Researcher: The target is a PD(D/E)XK endonuclease domain-containing protein from a Flavobacteriaceae bacterium, possibly just one domain of it.

Its sequence: MNESQLGAWGEHLVIAELLQRGFCVNVPVVDVSGYDVLITTETSTHWRLQIKTCRQPAQKQHTIGYRFNARSKRGSDFYILCCLFHRSFYIIPTCDMPVAVTLSGDGSGNSKLEKYFQAFHLLSNESSNKVQDAGIKVHAP

The starting 71-residue minibinder: NLLQEFYSMLRKLFDSIGKDEDNDEVFDRRIKLVSAFIKILISLQKAKSPEDKERKLREAFEIVRRLLAAQ

Backbone model:
């Protein structure tokens, strides 16, 4: 199984999870937008999601876990990191997504980003991506 | 709840598919079927009638049945 096939599996698994959780999901016909999936919340907010997939934990140096890389932070509101072996996800606001991170896959790791384990509730709240929105939208009125 | 069982079956299907021993042709066929199934599920959220929803749900069940049989 090559990287393209792995990415397709991860993307489909994420879409199925979002649908099961009641999100309205749209997949772009053209893949030049800088995100993989668009969702619409119950409050009609649109979130652009970038999906990254890691098959299983691996050991590198002193760290064991799922390794993810995010080269570009433009074009998305959240990263969804799919840990295939654990069948689990991290939901991370793009503004908080580092260039590289290693995650446990079960929320038990030492990274500050472990707090985003299974954080699907962030997608249901219009103000969840606060750093990006707060920088553009003043806390009014 | 029938829709939730359906999504659970799809997730279990993902867990059984993509093991390293699958050849590329088998994998490509399975991913195409899953992709079609997901498109049907997305369209269910846009269905405007109970009849349309039921028809689309039956199509989704047929895709799952084919995926289970095709391995």
């Amino acid at each position: 199984m090559n990287e393209s096939q792995l990415g397709a599996w991860g993307e489909h698994l994420v879409i199925a999870e979002l649908l099961q959780r009641g999100f309205c999901v749209n997949v772009p016909v053209v893949d030049v937008s800088g995100y993989d999936v668009l969702i619409t919340t119950e409050t009609s907010t649109h979130w652009r999601l970038q999906i990254k997939t890691c098959r299983q934990p691996a050991q590198k140096q002193h760290t064991i876990g799922y390794r993810f890389n995010a080269r570009s932070k433009r074009g998305s509101d959240f990263y969804i990191l799919c840990c295939l072996f654990h069948r689990s996800f991290y939901i991370i606001p793009t503004c908080d997504m580092p260039v590289a991170v290693t995650l446990s896959g079960d929320g038990s790791g030492n990274s500050k980003l472990e707090k985003y384990f299974q954080a699907f509730h962030l997608l249901s709240n219009e103000s969840s991506n606060k750093v990006q929105d707060a920088g553009i939208k003043v806390h009014a009125p | 709840n029938l829709l939730q069982e359906f999504y659970s079956m799809l997730r279990k299907l993902f867990d059984s598919i993509g093991k390293d021993e699958d050849n590329d042709e088998v994998f490509d066929r399975r991913i195409k079927l899953v992709s079609a199934f997901i498109k049907i599920l997305i369209s269910l959220q846009k269905a405007k009638s109970p009849e349309d929803k039921e028809r689309k749900l039956r199509e989704a069940f047929e895709i799952v049945r084919r995926l289970l049989a095709a391995q």

Where do they meet?

Modeller: The binder's first two helices lie against a target helix carrying Q5, W9, H12, L13, A16 and L19, and reach the strand at V25. All structures and binding effects here come from computation rather than measurement.

Researcher: Swaps are always in the binder, and the baseline is the best design so far. Round 1 is F27H/D28Y/I38M/I42L, in helix 2. F27 touches target M1, Q5 and W9, D28 hydrogen-bonds to Q5, I38 meets H12 and I15, and I42 meets L19 and V25. Worth it?

Modeller: Probably not; binding is predicted to fall. The variant has no reliable placement on the target, and no single swap can be blamed.

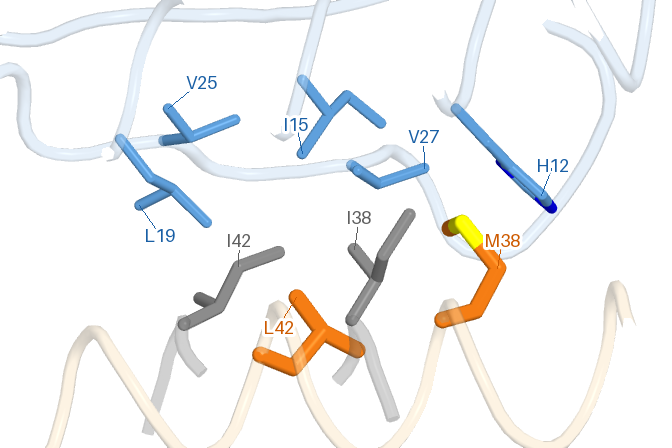
I38M/I42L near target H12, I15, L19 and V25, with old side chains gray, new ones orange and target residues blue. These views use one predicted model apiece and draw its polar contacts as dashes; the discussion ignores those that don't recur across predictions.

Researcher: Round 2 is L10S/F27K/Q45Y. L10 rests on target A16, F27 on M1, Q5 and W9, and Q45 touches L19 while hydrogen-bonding to the backbone of F23 and V25. Where does it stand?

Modeller: Behind the baseline in predicted binding, with an uncertain pose. Serine offers less nonpolar surface, and tyrosine cannot copy glutamine's amide bonding; either might contribute.

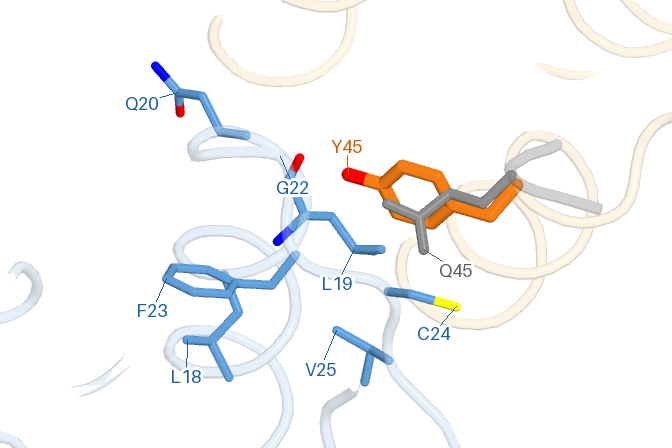
Q45Y, overlaid on the earlier pose, near target L19, F23 and V25.

Researcher: Round 3 is R11M/F14M/D28V/S35D. R11 forms a salt bridge with target E17, F14 lies against W9, H12 and L13, D28 bonds to Q5, and S35 touches H12. Would it outcompete the baseline?

Modeller: Plausibly not; they are predicted to be evenly matched, so the baseline stays. Both methionines reach target A16, M14 retains the old partners, and D35 hydrogen-bonds to H12, while V28 only grazes Q5. The gains may offset the lost polar bonds.

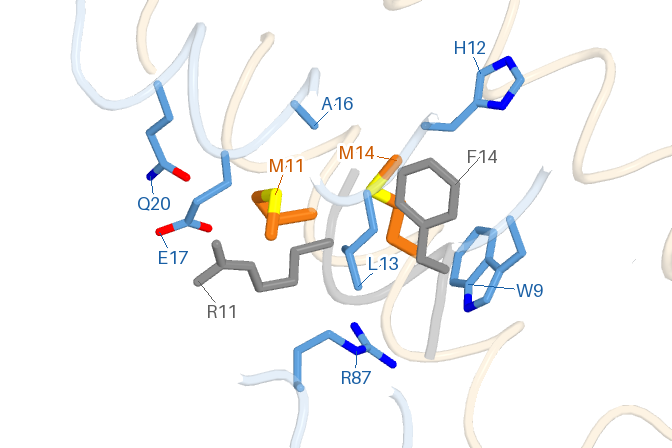
R11M/F14M near target W9, H12, L13, A16 and E17.

Researcher: Round 4 is F14L/D24S/I31E/L41V. F14 and I31 share target W9 and H12, with F14 also on L13. D24 brushes Q5, and L41 meets L19. Which way does affinity move?

Modeller: Downward, by prediction. Trimming nonpolar side chains while adding a charge may loosen the fit, but there is no dependable pose to check.

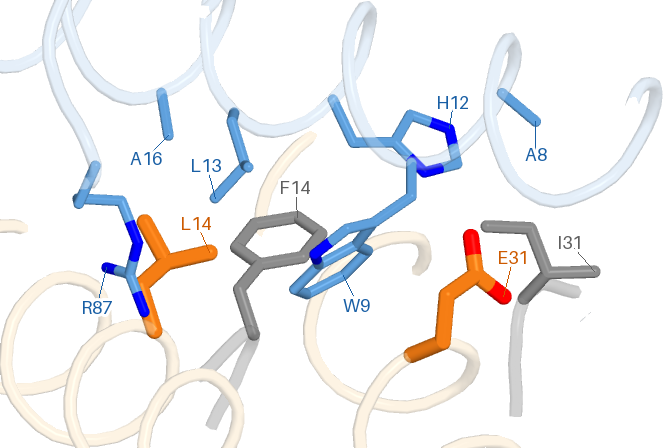
F14L/I31E near target W9, H12 and L13.

Researcher: Round 5 is D15G/I17Q/D28T/I38V. D15 pairs with target R87, I17 leans on W9, D28 bonds to Q5, and I38 meets H12 and I15. Does it bind less well?

Modeller: Yes, less well in the prediction, and its placement is unresolved. Glycine may destabilize helix 1, and replacing the isoleucines may thin the packing.

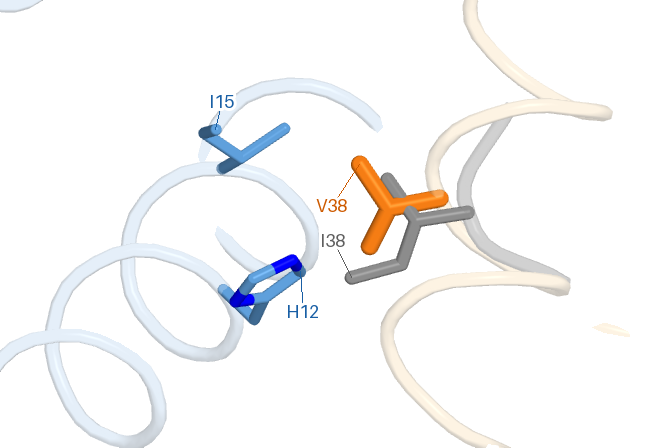
I38V near target H12 and I15.

Researcher: Round 6 is F27N alone, replacing the ring against target M1, Q5 and W9. Does that improve, impair or maintain binding?

Modeller: It is predicted to improve binding, and becomes the baseline. N27 only skims M1 and Q5, but binder R30 now reaches target W9, I31 reaches Q5, and I38 reaches A16. Helix 2 may settle differently, so the benefit looks indirect and could depend on its neighbours.

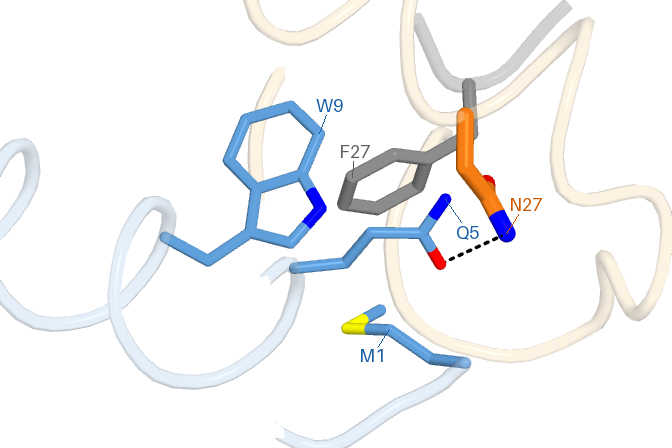
F27N near target M1, Q5 and W9.

Researcher: Round 7 is Y7F, in helix 1, where tyrosine lies against target L19 and Q20. Worth making?

Modeller: Not for binding; no change is expected, and Y7 stays. F7 keeps those partners and adds A16, while binder R30 leaves target W9 and I31 leaves A8. The hydroxyl seems dispensable.

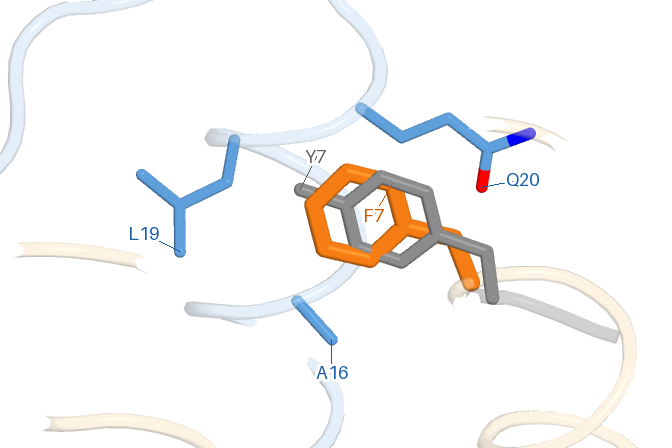
Y7F near target A16, L19 and Q20.

Researcher: Round 8 is R11F. In this baseline, R11 only brushes target Q20 and R87. Where does the variant stand?

Modeller: Ahead in predicted binding, so it is kept. F11 settles against target L13, A16 and Q20. Binder Y7 gains a hydrogen bond to L19's backbone, though I31 loses A8. The ring probably covers a nonpolar patch that arginine used poorly.

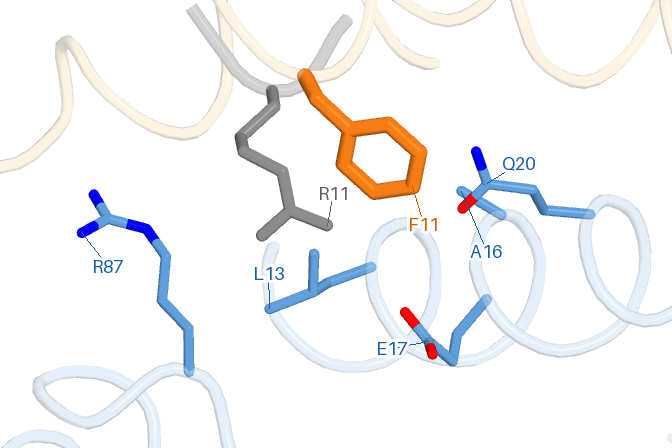
R11F near target L13, A16, Q20 and R87.

Researcher: Round 9 is F14M/E21R/V34N. F14 contacts target W9, H12 and L13, loop residue E21 forms a salt bridge with R55, and V34 touches H12. Would it outcompete the baseline?

Modeller: No, it is predicted to lose by a wide margin, with no trustworthy pose. F14M appeared in an evenly matched variant earlier, so suspicion leans toward R21 repelling target R55, or polar N34 packing poorly. Neither is isolated.

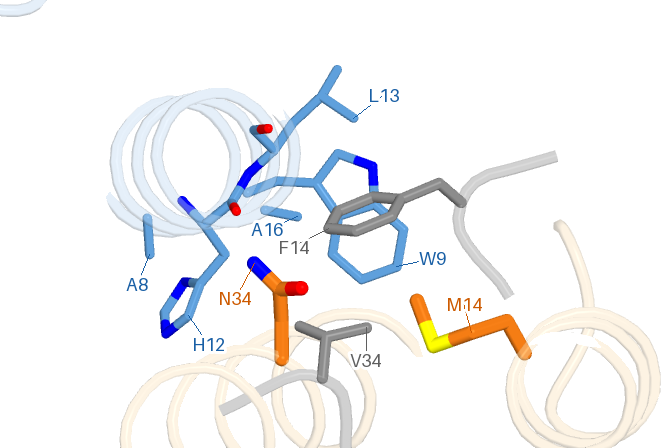
F14M/V34N, overlaid on the earlier pose, near target W9, H12 and L13.

Researcher: Round 10 is Y7F/F14I/E21I/N27F. Y7 touches target L19 and Q20 and bonds to their backbone, F14 meets W9, H12 and L13, E21 pairs with R55, and N27 skims M1 and Q5. Which way does affinity go?

Modeller: Upward, as computed, and all four carry forward. F7 still rests on target L19 and Q20. I14 touches L13 and makes a backbone hydrogen bond to W9, I21 lies against M1 and R55, and F27 covers M1 and Q5. Binder L10 gains target A16 and I31 trades Q5 for A8, while S35 eases off H12. A smaller residue at 14 might let the ring at 27 fit better than before, but the credit belongs to the set.

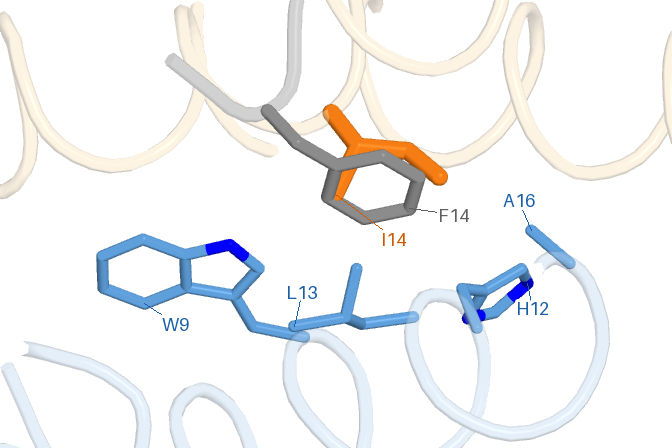
F14I near target W9, H12, L13 and A16.

Researcher: Round 11 is V64I, in helix 3, with no lasting target contact. Does it bind less well?

Modeller: No, just as well by prediction, and V64 stays. Isoleucine also sits outside the interface, which may be why it matters little.

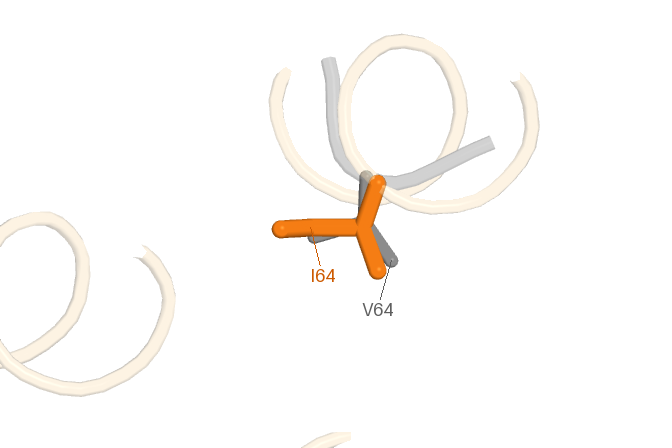
V64I, with no target residue close enough to draw.

Researcher: Round 12 is N1S/I17L/S35K/I42L. N1 has no stable target partner, I17 leans on target W9, S35 grazes H12, and I42 meets L19. Your estimate?

Modeller: Predicted binding improves, making this the baseline. S1 stays free, L17 keeps W9, K35 lies against H12, and L42 spans L19 and V25, though binder Q45 loses its bond to target F23. Lysine's long stem and leucine's different branching may fill the interface better.

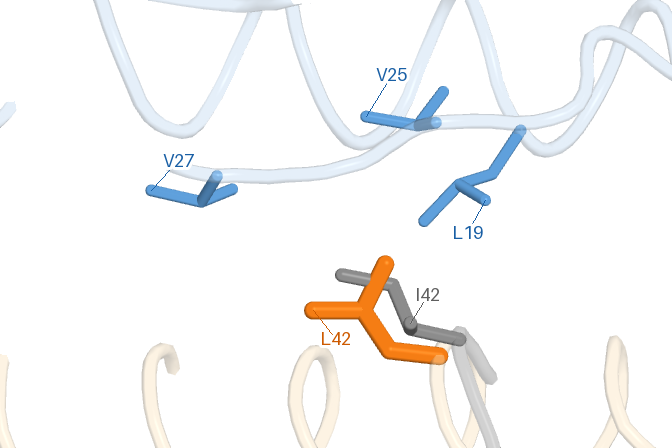
I42L near target L19, V25 and V27.

Researcher: Round 13 is D15A/L17M/I31E. D15 pairs with target R87, L17 touches W9, and I31 meets A8 and H12. Worth it?

Modeller: Not for binding; no change is expected, and none is kept. The salt bridge goes and binder I21 leaves target R55, but M17 adds H12 and E31 hydrogen-bonds to it, perhaps compensating. So I31E need not explain round 4.

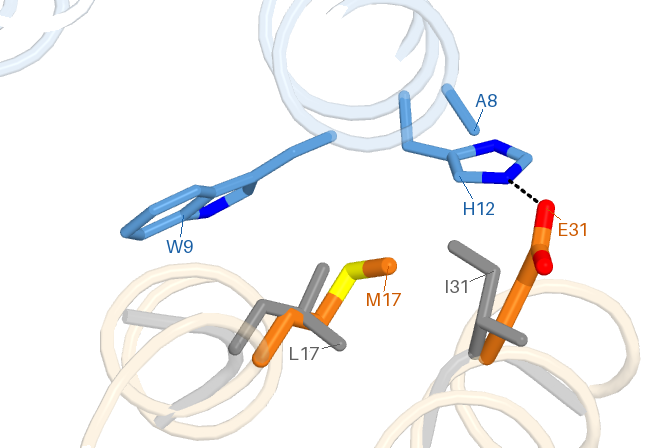
L17M/I31E near target A8, W9 and H12.

Researcher: Round 14 is F11Y/I14E/L17I/L42T. F11 covers target L13, A16 and Q20, I14 meets L13 and W9, L17 touches W9, and L42 spans L19 and V25. Where does it stand?

Modeller: Far behind the baseline in predicted binding, without a credible pose. Putting a charge and hydroxyls against largely nonpolar surface is a plausible cause, since burying them costs their bonds to water.

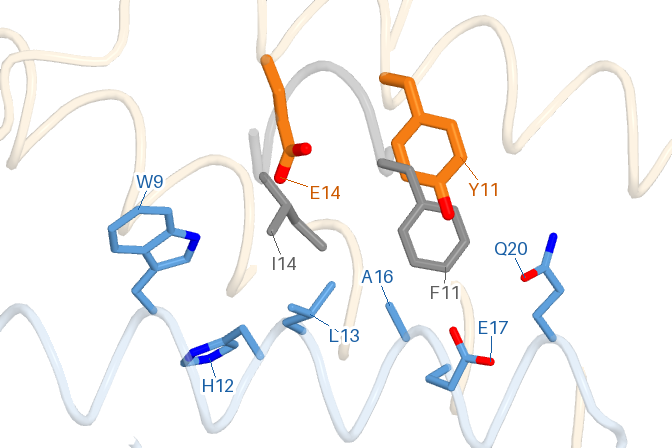
F11Y/I14E, overlaid on the earlier pose, near target W9, L13, A16 and Q20.

Researcher: Round 15 is L10T/G18K/F27R. L10 rests on target A16, G18 brushes W9 and R55, and F27 covers M1 and Q5. Would it outcompete the baseline?

Modeller: No, it is expected to lose heavily. K18 makes a backbone hydrogen bond to R55, but T10 hardly reaches A16 and R27 only grazes Q5. Binder I21, D24 and I31 lose their holds on target R55, Q5 and A8 respectively. The lost packing probably outweighs the new bond.

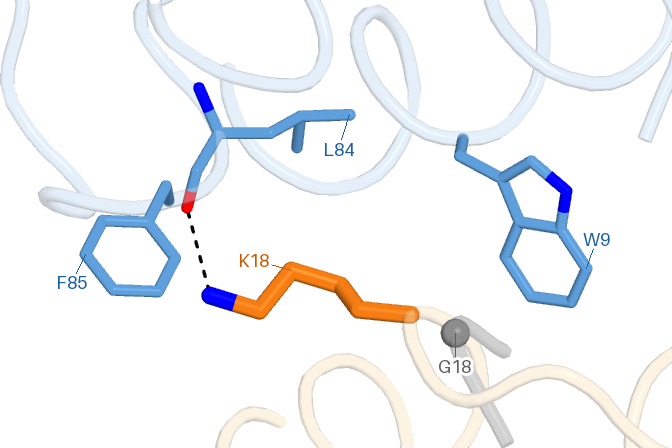
G18K near target W9, L84 and F85.

Researcher: Round 16 is R29K/K56R/A60G, in helices 2 and 3. None of these residues steadily touches the target. Which way does affinity move?

Modeller: Upward in the prediction, so they are kept. The new residues have no lasting target partners either, and the contacts don't explain the gain.

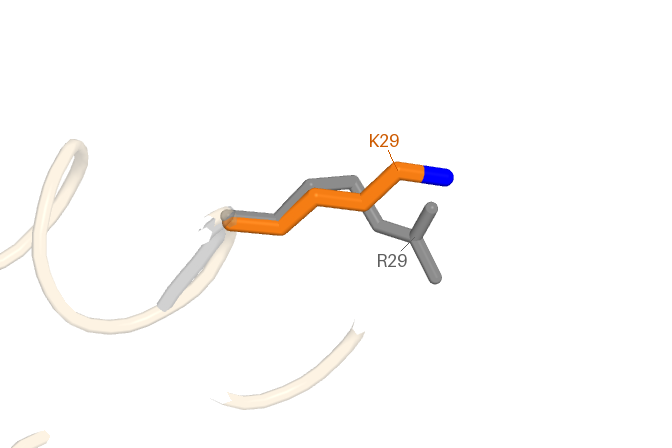
R29K, with no target residue close enough to draw.

Researcher: Which design is best overall?

Modeller: That one, built from rounds 6, 8, 10, 12 and 16, with position 27 back to phenylalanine. It is predicted to bind far better than the start, through a confidently modelled interface.

Its sequence: SLLQEFFSMLFKLIDSLGKDIDNDEVFDKRIKLVKAFIKILLSLQKAKSPEDKERRLREGFEIVRRLLAAQ

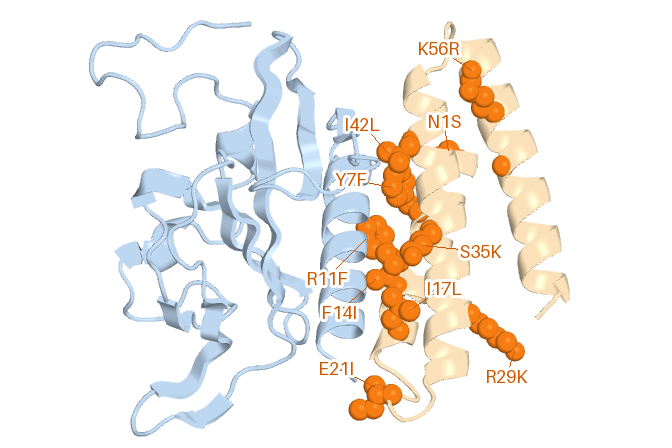
The final complex, with the target pale blue, the binder pale orange and side chains that differ from the start as orange spheres.

Researcher: What does this target want from a binder?

Modeller: The predictions favor a broad nonpolar face. In binder helix 1, F7, L10, F11, I14 and L17 cover the target helix from W9 to Q20, with the clearest evidence for the ring at 11. I21 and F27 cover target M1, although asparagine is preferred at 27 in an earlier setting. In helix 2, I31, V34, K35 and I38 surround target H12, while L41 and L42 meet L19.

Polar links complete the interface: binder D15 to target R87, D24 to Q5, and Q45 to the V25 backbone. The salt bridge appears replaceable, and target H12 can accept an acidic partner at binder 31 or 35.

The predictions disfavor combinations that put polar side chains at binder 10, 14, 34 or 42, or positive charges at 21 or 27. Those warnings come from grouped swaps, so each is tentative on its own.